Client: Which surface of the target does this nanobody cover? The target is a response regulator receiver protein from Caulobacter.

Target sequence: MSQAPPVRAPRVLVLDQDAAVRQALCFSLGLEGYGVEPFGDAESFVNRLQAGGVDAVIIGHAPPAIAGPPMAKAARYAGDDIAILMTATHPAADLRRAARRDGVSLIEKPLMGDALPQALEAALRGVVDAQRPGLDR

Starting nanobody: EVQLLESGGGLVQPGGSLRLSCAASGRTSSILFMAWFRQAPGKERELVSEIIGGDLTYYADSVKGRFTISRDNSKNTLYLQMNSLKPEDTAVYYCNAFASIGGRQQDYWGQGTLVTVSS

Folding the sequences together gives this model.
């Protein structure tokens, strides 16, 4: 028997104004073994971040209702070890550059195939690697 | 729909302290973030400190350990306690609120309060 601690499902917050997207992601990511919590508004999302225990966030960028960059900032303030993903329809070059600069994984909508689950797994793995010596905050 | 009014600026000697206040009014229950920015003569406005909800805080490296941000939601007031002030802290300090009102997220700004640190 391994001496490793019990593996708990990674806790993933989904912020998206579209209820159908929230429902689809809860279902599909739940099948992948994630503990998914959906949010339709910024206030409830920010309140949940403050309680801790979050491994990743998936933020649906849809200004003016949900501005992705401020929500990603909230997640970064909540923890350096939180993987941050953002989805957007036809993201402008400025958004792509900002995401790359800020360590945010950007996925273009519509969400097709395994693109989001693969990006989520990669982002969570990247957080583990970034916790190695040599990173400056 | 959110109005911000800063106060507490003034002239202080190096090593001194000031406490800035920012009174928020209007749709204050919709505020998600509050922050202090500053702008020194000839420089770009820069983020000094930010508070999200009641607990998540950020400080610029240049002010860590000297400045403390806090928020009193019962009075709708943001504070910045500034200790061990240096001449390079001289700037106009601006209160900022990021709010979600009527399904729209946007920033609101105060008029600013001047802090001068000079011997």
């Amino acid at each position: 028997m391994s001496q490793a601690p019990p593996v708990r499902a990674p806790r993933v917050l989904v912020l998206d104004q579209d209820a159908a997207v929230r429902q689809a992601l809860c279902f599909s990511l739940g099948l992948e073994g994630y503990g998914v919590e959906p949010f339709g508004d910024a206030e409830s999302f920010v309140n949940r971040l403050q309680a801790g225990g979050v491994d990743a966030v998936i933020i649906g960028h849809a200004p003016p209702a949900i501005a992705g960059p401020p929500m990603a900032k909230a997640a970064r303030y909540a923890g350096d070890d939180i993987a941050i993903l953002m989805t957007a329809t036809h993201p402008a070059a400025d958004l792509r550059r900002a995401a790359r600069r800020d360590g945010v994984s950007l996925i273009e909508k519509p969400l097709m195939g395994d693109a989001l689950p693969q990006a989520l797994e990669a982002a969570l793995r990247g957080v583990v690697d970034a916790q190695r010596p040599g990173l400056d905050r | 729909e959110v109005q911000l009014l800063e106060s507490g600026g003034g002239l202080v000697q190096p090593g001194g302290s000031l406490r800035l206040s920012c009174a928020a009014s209007g749709r204050t229950s919709s505020i998600l973030f509050m922050a202090w920015f500053r702008q020194a003569p000839g420089k770009e406005r820069e983020l000094v400190s930010e508070i999200i909800g009641g607990d998540l805080t950020y400080y610029a490296d240049s002010v860590k350990g000297r400045f403390t941000i806090s928020r009193d939601n019962s009075k709708n007031t943001l504070y910045l306690q500034m200790n061990s002030l240096k001449p390079e802290d001289t700037a106009v300090y601006y209160c900022n609120a990021f709010a979600s009102i009527g399904g729209r997220q946007q920033d609101y700004w105060g008029q600013g309060t001047l802090v001068t640190v000079s011997s």

Consultant: It covers a helical face and the neighbouring loop, Pro64 to Ala67. In the binder's CDR1, Leu32 rests on target Ala42 and Glu43, and Phe33 on Pro70, Met71, Lys73 and Ala74. CDR2 gathers around target Tyr77 and Gln50, while CDR3 follows the loop. Numbering is sequential along each chain, not an antibody scheme. All structures and binding changes here are computed, not measured. Each mutant is compared with the parent sequence, meaning the best design so far.

Client: Is the G103R mutant a poorer binder than the starting sequence?

Consultant: Yes, it is predicted to be poorer, so Gly103 stays. Glycine and arginine alike only graze target Pro64 and Ala65, so the contacts don't explain the loss.

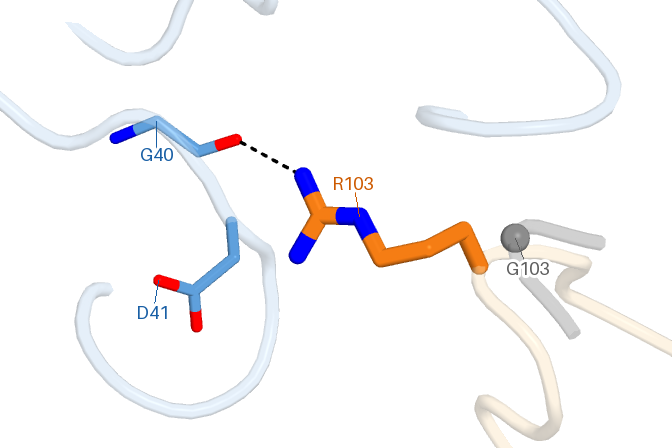
G103R near target Gly40 and Asp41, with the old side chain gray, the new one orange and target residues blue. The close-ups each come from a single predicted structure, whose polar contacts are dashed; the description keeps to bonds found in a majority of the models.

Client: How would G102N change engagement with the target?

Consultant: It strengthens predicted engagement and joins the parent sequence. Neither residue at this CDR3 position keeps a hold on the target. Asparagine is less flexible than glycine and may steady the loop, though that is an inference.

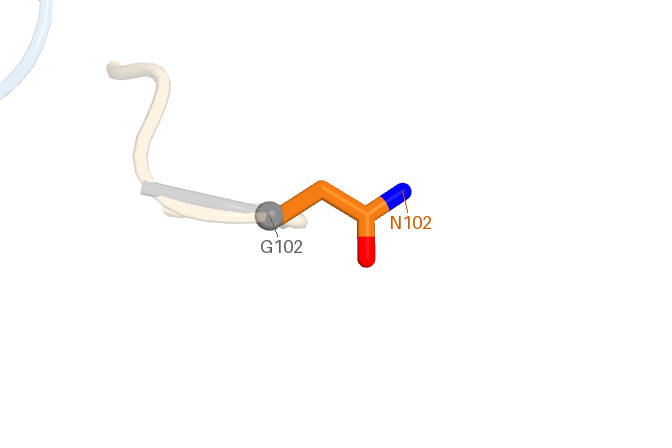
G102N, with no target residue close enough to draw.

Client: Would E50S with G103L tighten or loosen the grip?

Consultant: Loosen it sharply, in the model, and both are dropped. Binder Glu50 forms a salt bridge with target Lys73 and a hydrogen bond to Tyr77, whereas Gly103 hardly meets the target. The mutant cannot be placed reliably. Serine is short and uncharged, so losing those polar links is a plausible cause, but Leu103 may share the blame.

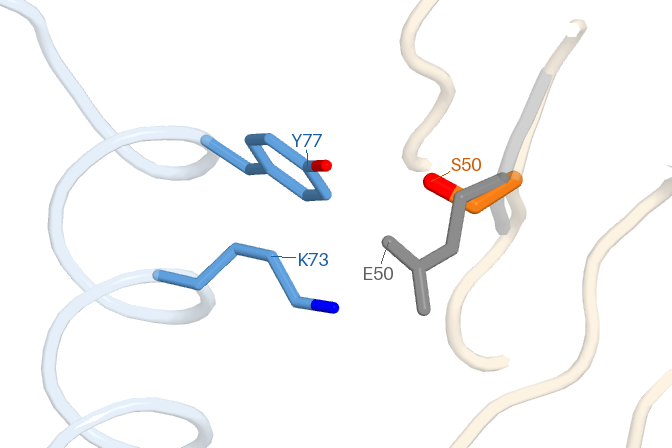
E50S laid onto the earlier design's pose, beside target Lys73 and Tyr77.

Client: Is the mutant with I52L and G54S a poorer binder than the parent sequence?

Consultant: No, it is predicted to be better, and both CDR2 swaps carry forward. Leu52 keeps isoleucine's contacts with target Ala74 and Tyr77 and also reaches Val46. Ser54 retains glycine's backbone hydrogen bond to target Gln50. Meanwhile, binder Phe33 trades target Met71 for Tyr77. Leucine branches farther from the backbone and may fill this hydrophobic patch better, but neither swap is tested alone.

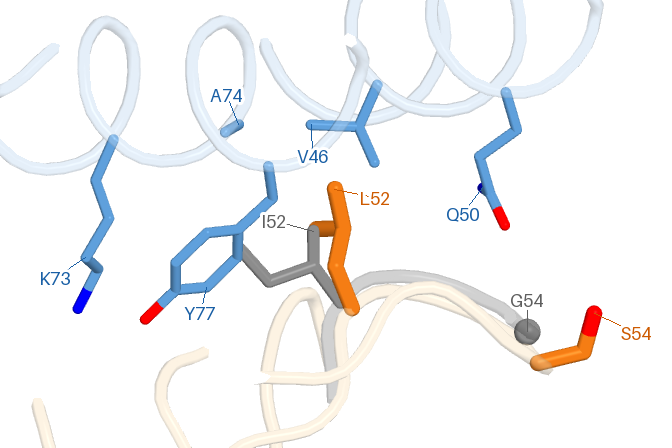
I52L and G54S among target Val46, Gln50, Lys73, Ala74 and Tyr77.

Client: What would S30G with I101V do to engagement?

Consultant: The pair is expected to strengthen it, and both enter the parent sequence. Position 30 in CDR1 and position 101 in CDR3 each get a smaller residue. Neither has a lasting target contact before or after, which leaves the gain unexplained.

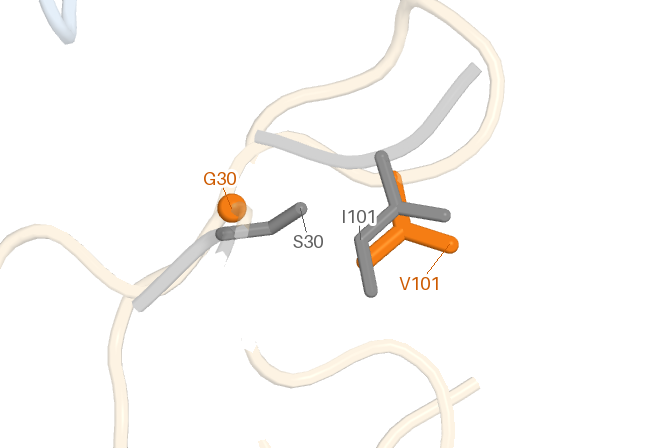
S30G and I101V, with no target residue near enough to show.

Client: Would Y58F with G103S tighten or loosen the grip?

Consultant: Likely neither, by prediction, so the parent sequence stands. Binder Phe58 lies against target Tyr77 as tyrosine does, suggesting that the hydroxyl at 58 is dispensable. Ser103, like glycine, only brushes target Pro64 and Ala65.

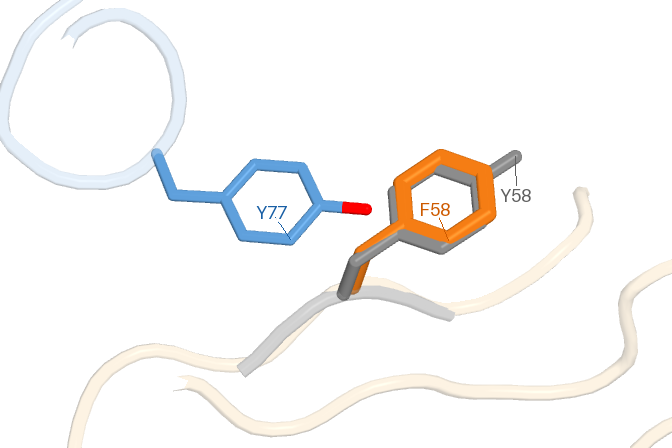
Y58F beside target Tyr77.

Client: Does L32I with L56P make a poorer binder?

Consultant: Yes, modelled binding is poorer, and neither is kept. Binder residue 32 leaves target Ala42 and Glu43 for Met71. Pro56 gives up leucine's packing against target Gln50, Tyr77 and Ala78. Binder Glu50, Leu52 and Tyr58 also stop packing against Tyr77, although Thr57 now meets it. Proline's constrained backbone may reshape CDR2, but its effect can't be separated from that of Ile32.

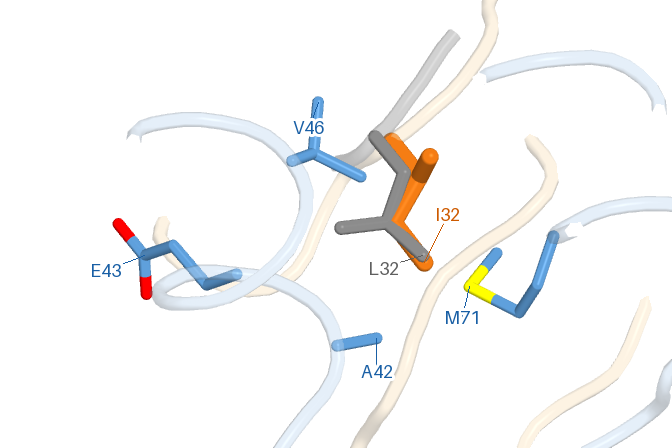
L32I with target Ala42, Glu43, Val46 and Met71.

Client: How would L56F change engagement?

Consultant: Computed engagement is about unchanged, so Leu56 stays. Phenylalanine covers the same target residues, Gln50, Tyr77 and Ala78. The site seems to accept either hydrophobic side chain without rewarding the larger ring.

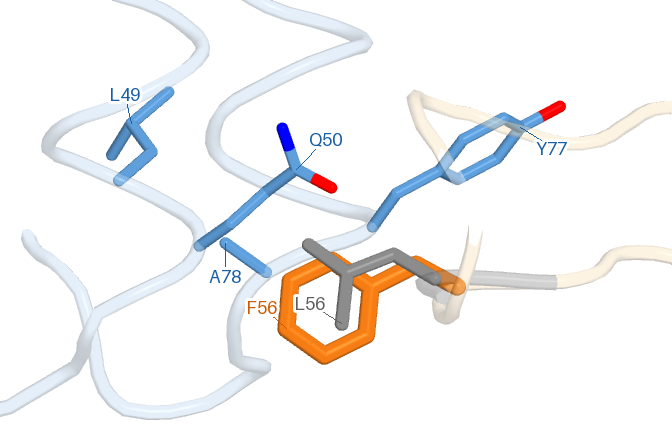
L56F with target Leu49, Gln50, Tyr77 and Ala78.

Client: Would S29D with L52R tighten or loosen the hold?

Consultant: The predicted hold is far looser, and both are discarded. In the parent sequence, Ser29 skims target Glu43, while Leu52 nestles against Val46, Ala74 and Tyr77. No dependable bound arrangement emerges for the mutant. Arginine would bring charge into a hydrophobic patch near target Lys73, and aspartate could repel Glu43. Either might contribute.

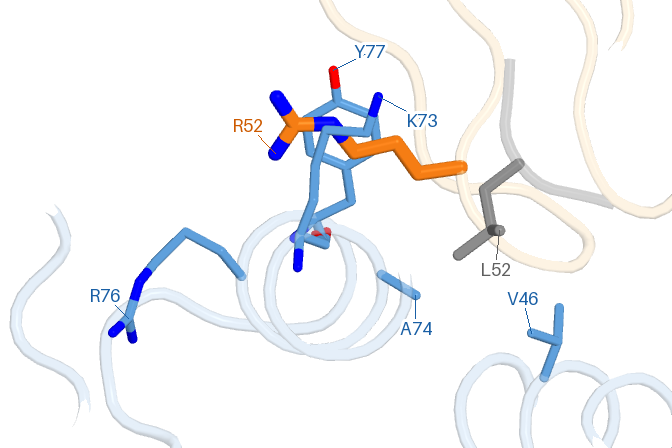
L52R laid onto the earlier design's pose, with target Val46, Lys73, Ala74, Arg76 and Tyr77.

Client: Is the mutant with S29N and R104E a poorer binder?

Consultant: No, it is predicted to be equivalent, and the parent sequence is retained. Asn29 remains at the fringe of target Glu43, and Glu104 leans on target Pro64 as arginine does. Since the charge is reversed, that contact probably depends on the backbone or side-chain carbons the two share.

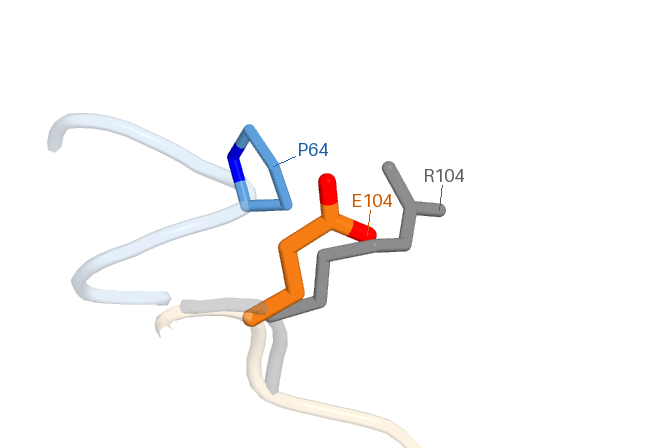
R104E beside target Pro64.

Client: How would S54N alter engagement?

Consultant: It leaves modelled engagement much the same, so Ser54 remains. The hydrogen bond to target Gln50 persists. It uses the binder's backbone, which may be why glycine, serine and asparagine all support it.

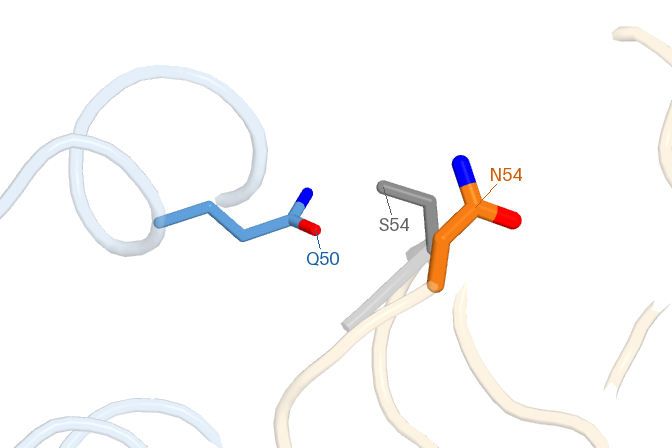
S54N beside target Gln50.

Client: Would G53S with Y58N tighten or loosen the grip?

Consultant: Loosen it greatly, the prediction says, so neither carries forward. Binder Gly53 lightly touches target Gln50, whereas Ser53 grazes Val46 and Asn47. Binder Ser54 takes over from Leu56 in packing against Gln50, and Asn58 still meets target Tyr77. A side chain at 53 may distort the CDR2 turn, or asparagine may offer Tyr77 too little surface. This pair can't distinguish the two.

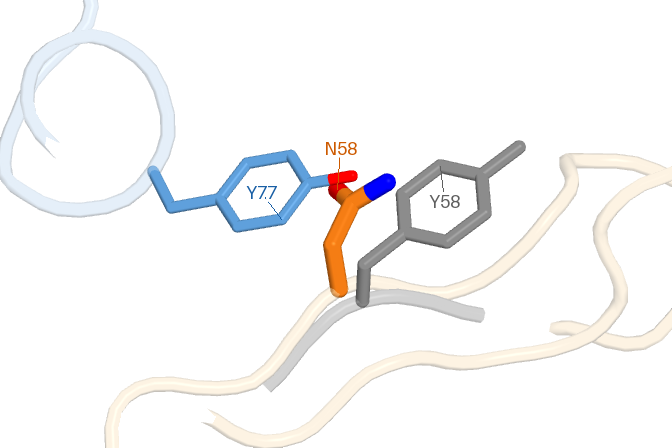
Y58N beside target Tyr77.

Client: Is the mutant with Y58F and Q105R a poorer binder?

Consultant: Yes, it is predicted to be far poorer and is set aside. Binder Tyr58 normally touches target Tyr77. Gln105 lies along target Ala65 and Ile66, hydrogen bonding backbone to backbone with Pro64 and also to the backbone of Ala67. The mutant's position on the target is uncertain. Because Y58F is tolerated alongside G103S, suspicion falls on Q105R: arginine is longer and lacks the amide that may suit this loop.

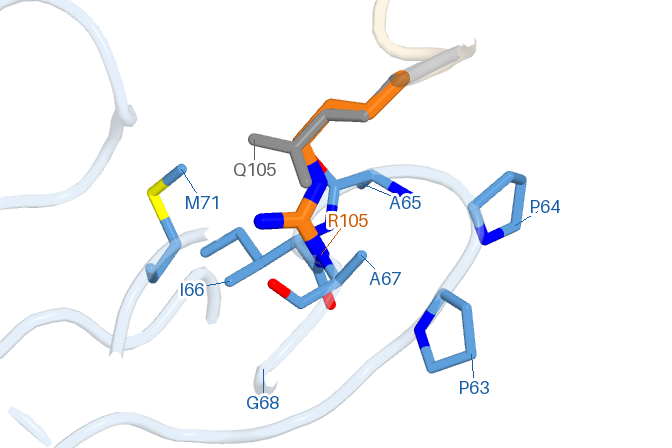
Q105R laid onto the earlier design's pose, with target Pro63 through Gly68 and Met71.

Client: How would L52M with G103S change engagement?

Consultant: Expected engagement stays about level, and neither is adopted. Met52 reaches target Val46, Ala74 and Tyr77 as leucine does, although binder Leu56 loses touch with Tyr77. Ser103 stays marginal to the target loop. Flexible, nonpolar methionine appears to be a fair substitute for leucine.

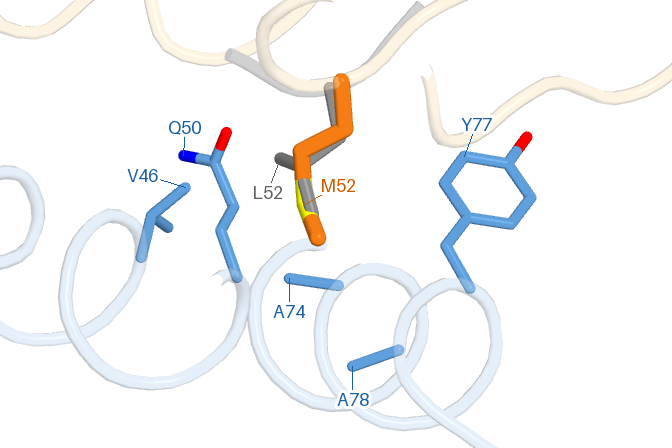
L52M with target Val46, Gln50, Ala74, Tyr77 and Ala78.

Client: Would S29G with R104Q tighten or loosen the hold?

Consultant: Probably neither, as computed, so the parent sequence continues. Gly29 has the same faint contact with target Glu43 as serine, and Gln104 still rests on target Pro64. Again, a positive charge at 104 seems unnecessary.

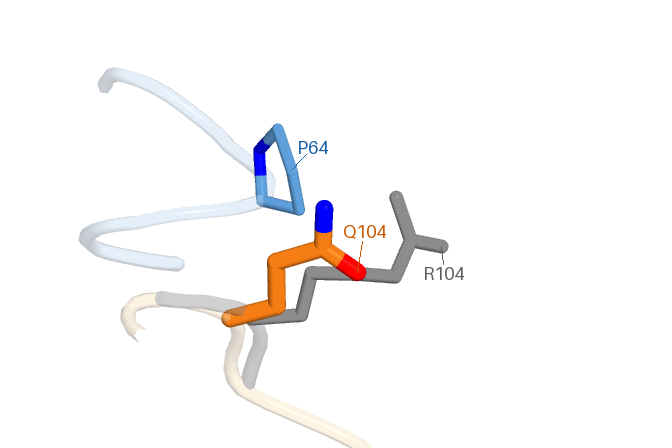
R104Q beside target Pro64.

Client: Is the L52P mutant a poorer binder?

Consultant: Yes, far poorer in the prediction, so Leu52 stays. Proline keeps target Tyr77 and gains a backbone hydrogen bond to Gln50, but loses Val46 and Ala74. Binder Phe33 and Leu56 also come away from Tyr77. The short, rigid ring likely leaves the hydrophobic patch underfilled and disturbs its neighbours.

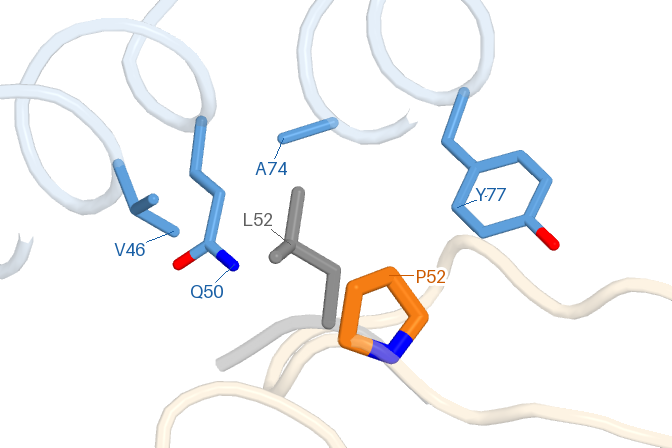
L52P with target Val46, Gln50, Ala74 and Tyr77.

Client: What would S54I with Y58R do to engagement?

Consultant: Predicted engagement is roughly unchanged, and neither is kept. Ile54 loses the backbone hydrogen bond to target Gln50, and binder Phe33 leaves target Pro70. Arg58 preserves the packing against target Tyr77 and adds hydrogen bonds to the backbone of Arg76 and Tyr77. Gains and losses may cancel.

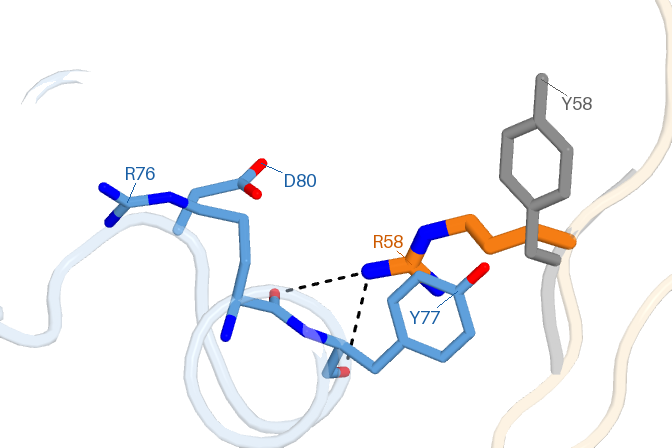
Y58R with target Arg76, Tyr77 and Asp80.

Client: Which design comes out best overall?

Consultant: The one carrying S30G, I52L, G54S, I101V and G102N. It is predicted to bind far better than the start, with a confidently modelled interface.

Its sequence: EVQLLESGGGLVQPGGSLRLSCAASGRTSGILFMAWFRQAPGKERELVSEILGSDLTYYADSVKGRFTISRDNSKNTLYLQMNSLKPEDTAVYYCNAFASVNGRQQDYWGQGTLVTVSS

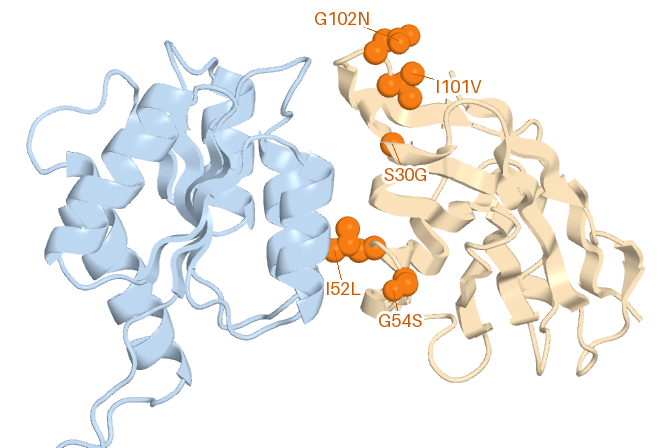
The whole final complex, with the target pale blue, the binder pale orange and side chains that differ from the start as orange spheres.

Client: So what does this target want from a binder?

Consultant: The predictions favor surrounding target Tyr77 with binder Phe33, Glu50, Leu52, Leu56 and Tyr58. Position 52 suits a nonpolar side chain that reaches target Val46, such as leucine or methionine. Position 56 takes leucine or phenylalanine, and 58 a large side chain, either aromatic or arginine.

They also favor keeping binder Glu50 opposite target Lys73, Gln105 along the target loop, Leu32 on target Ala42 and Glu43, and glycine at 53, though that evidence comes from paired swaps. Binder positions 29, 54 and 104 look tolerant. Away from the contacts, Asn102 helps, as do Gly30 and Val101 together.

They argue directly against proline at 52 and arginine at 103. Less certainly, since each comes with another swap, they disfavor arginine at 52 or 105, serine at 50, proline at 56 and asparagine at 58.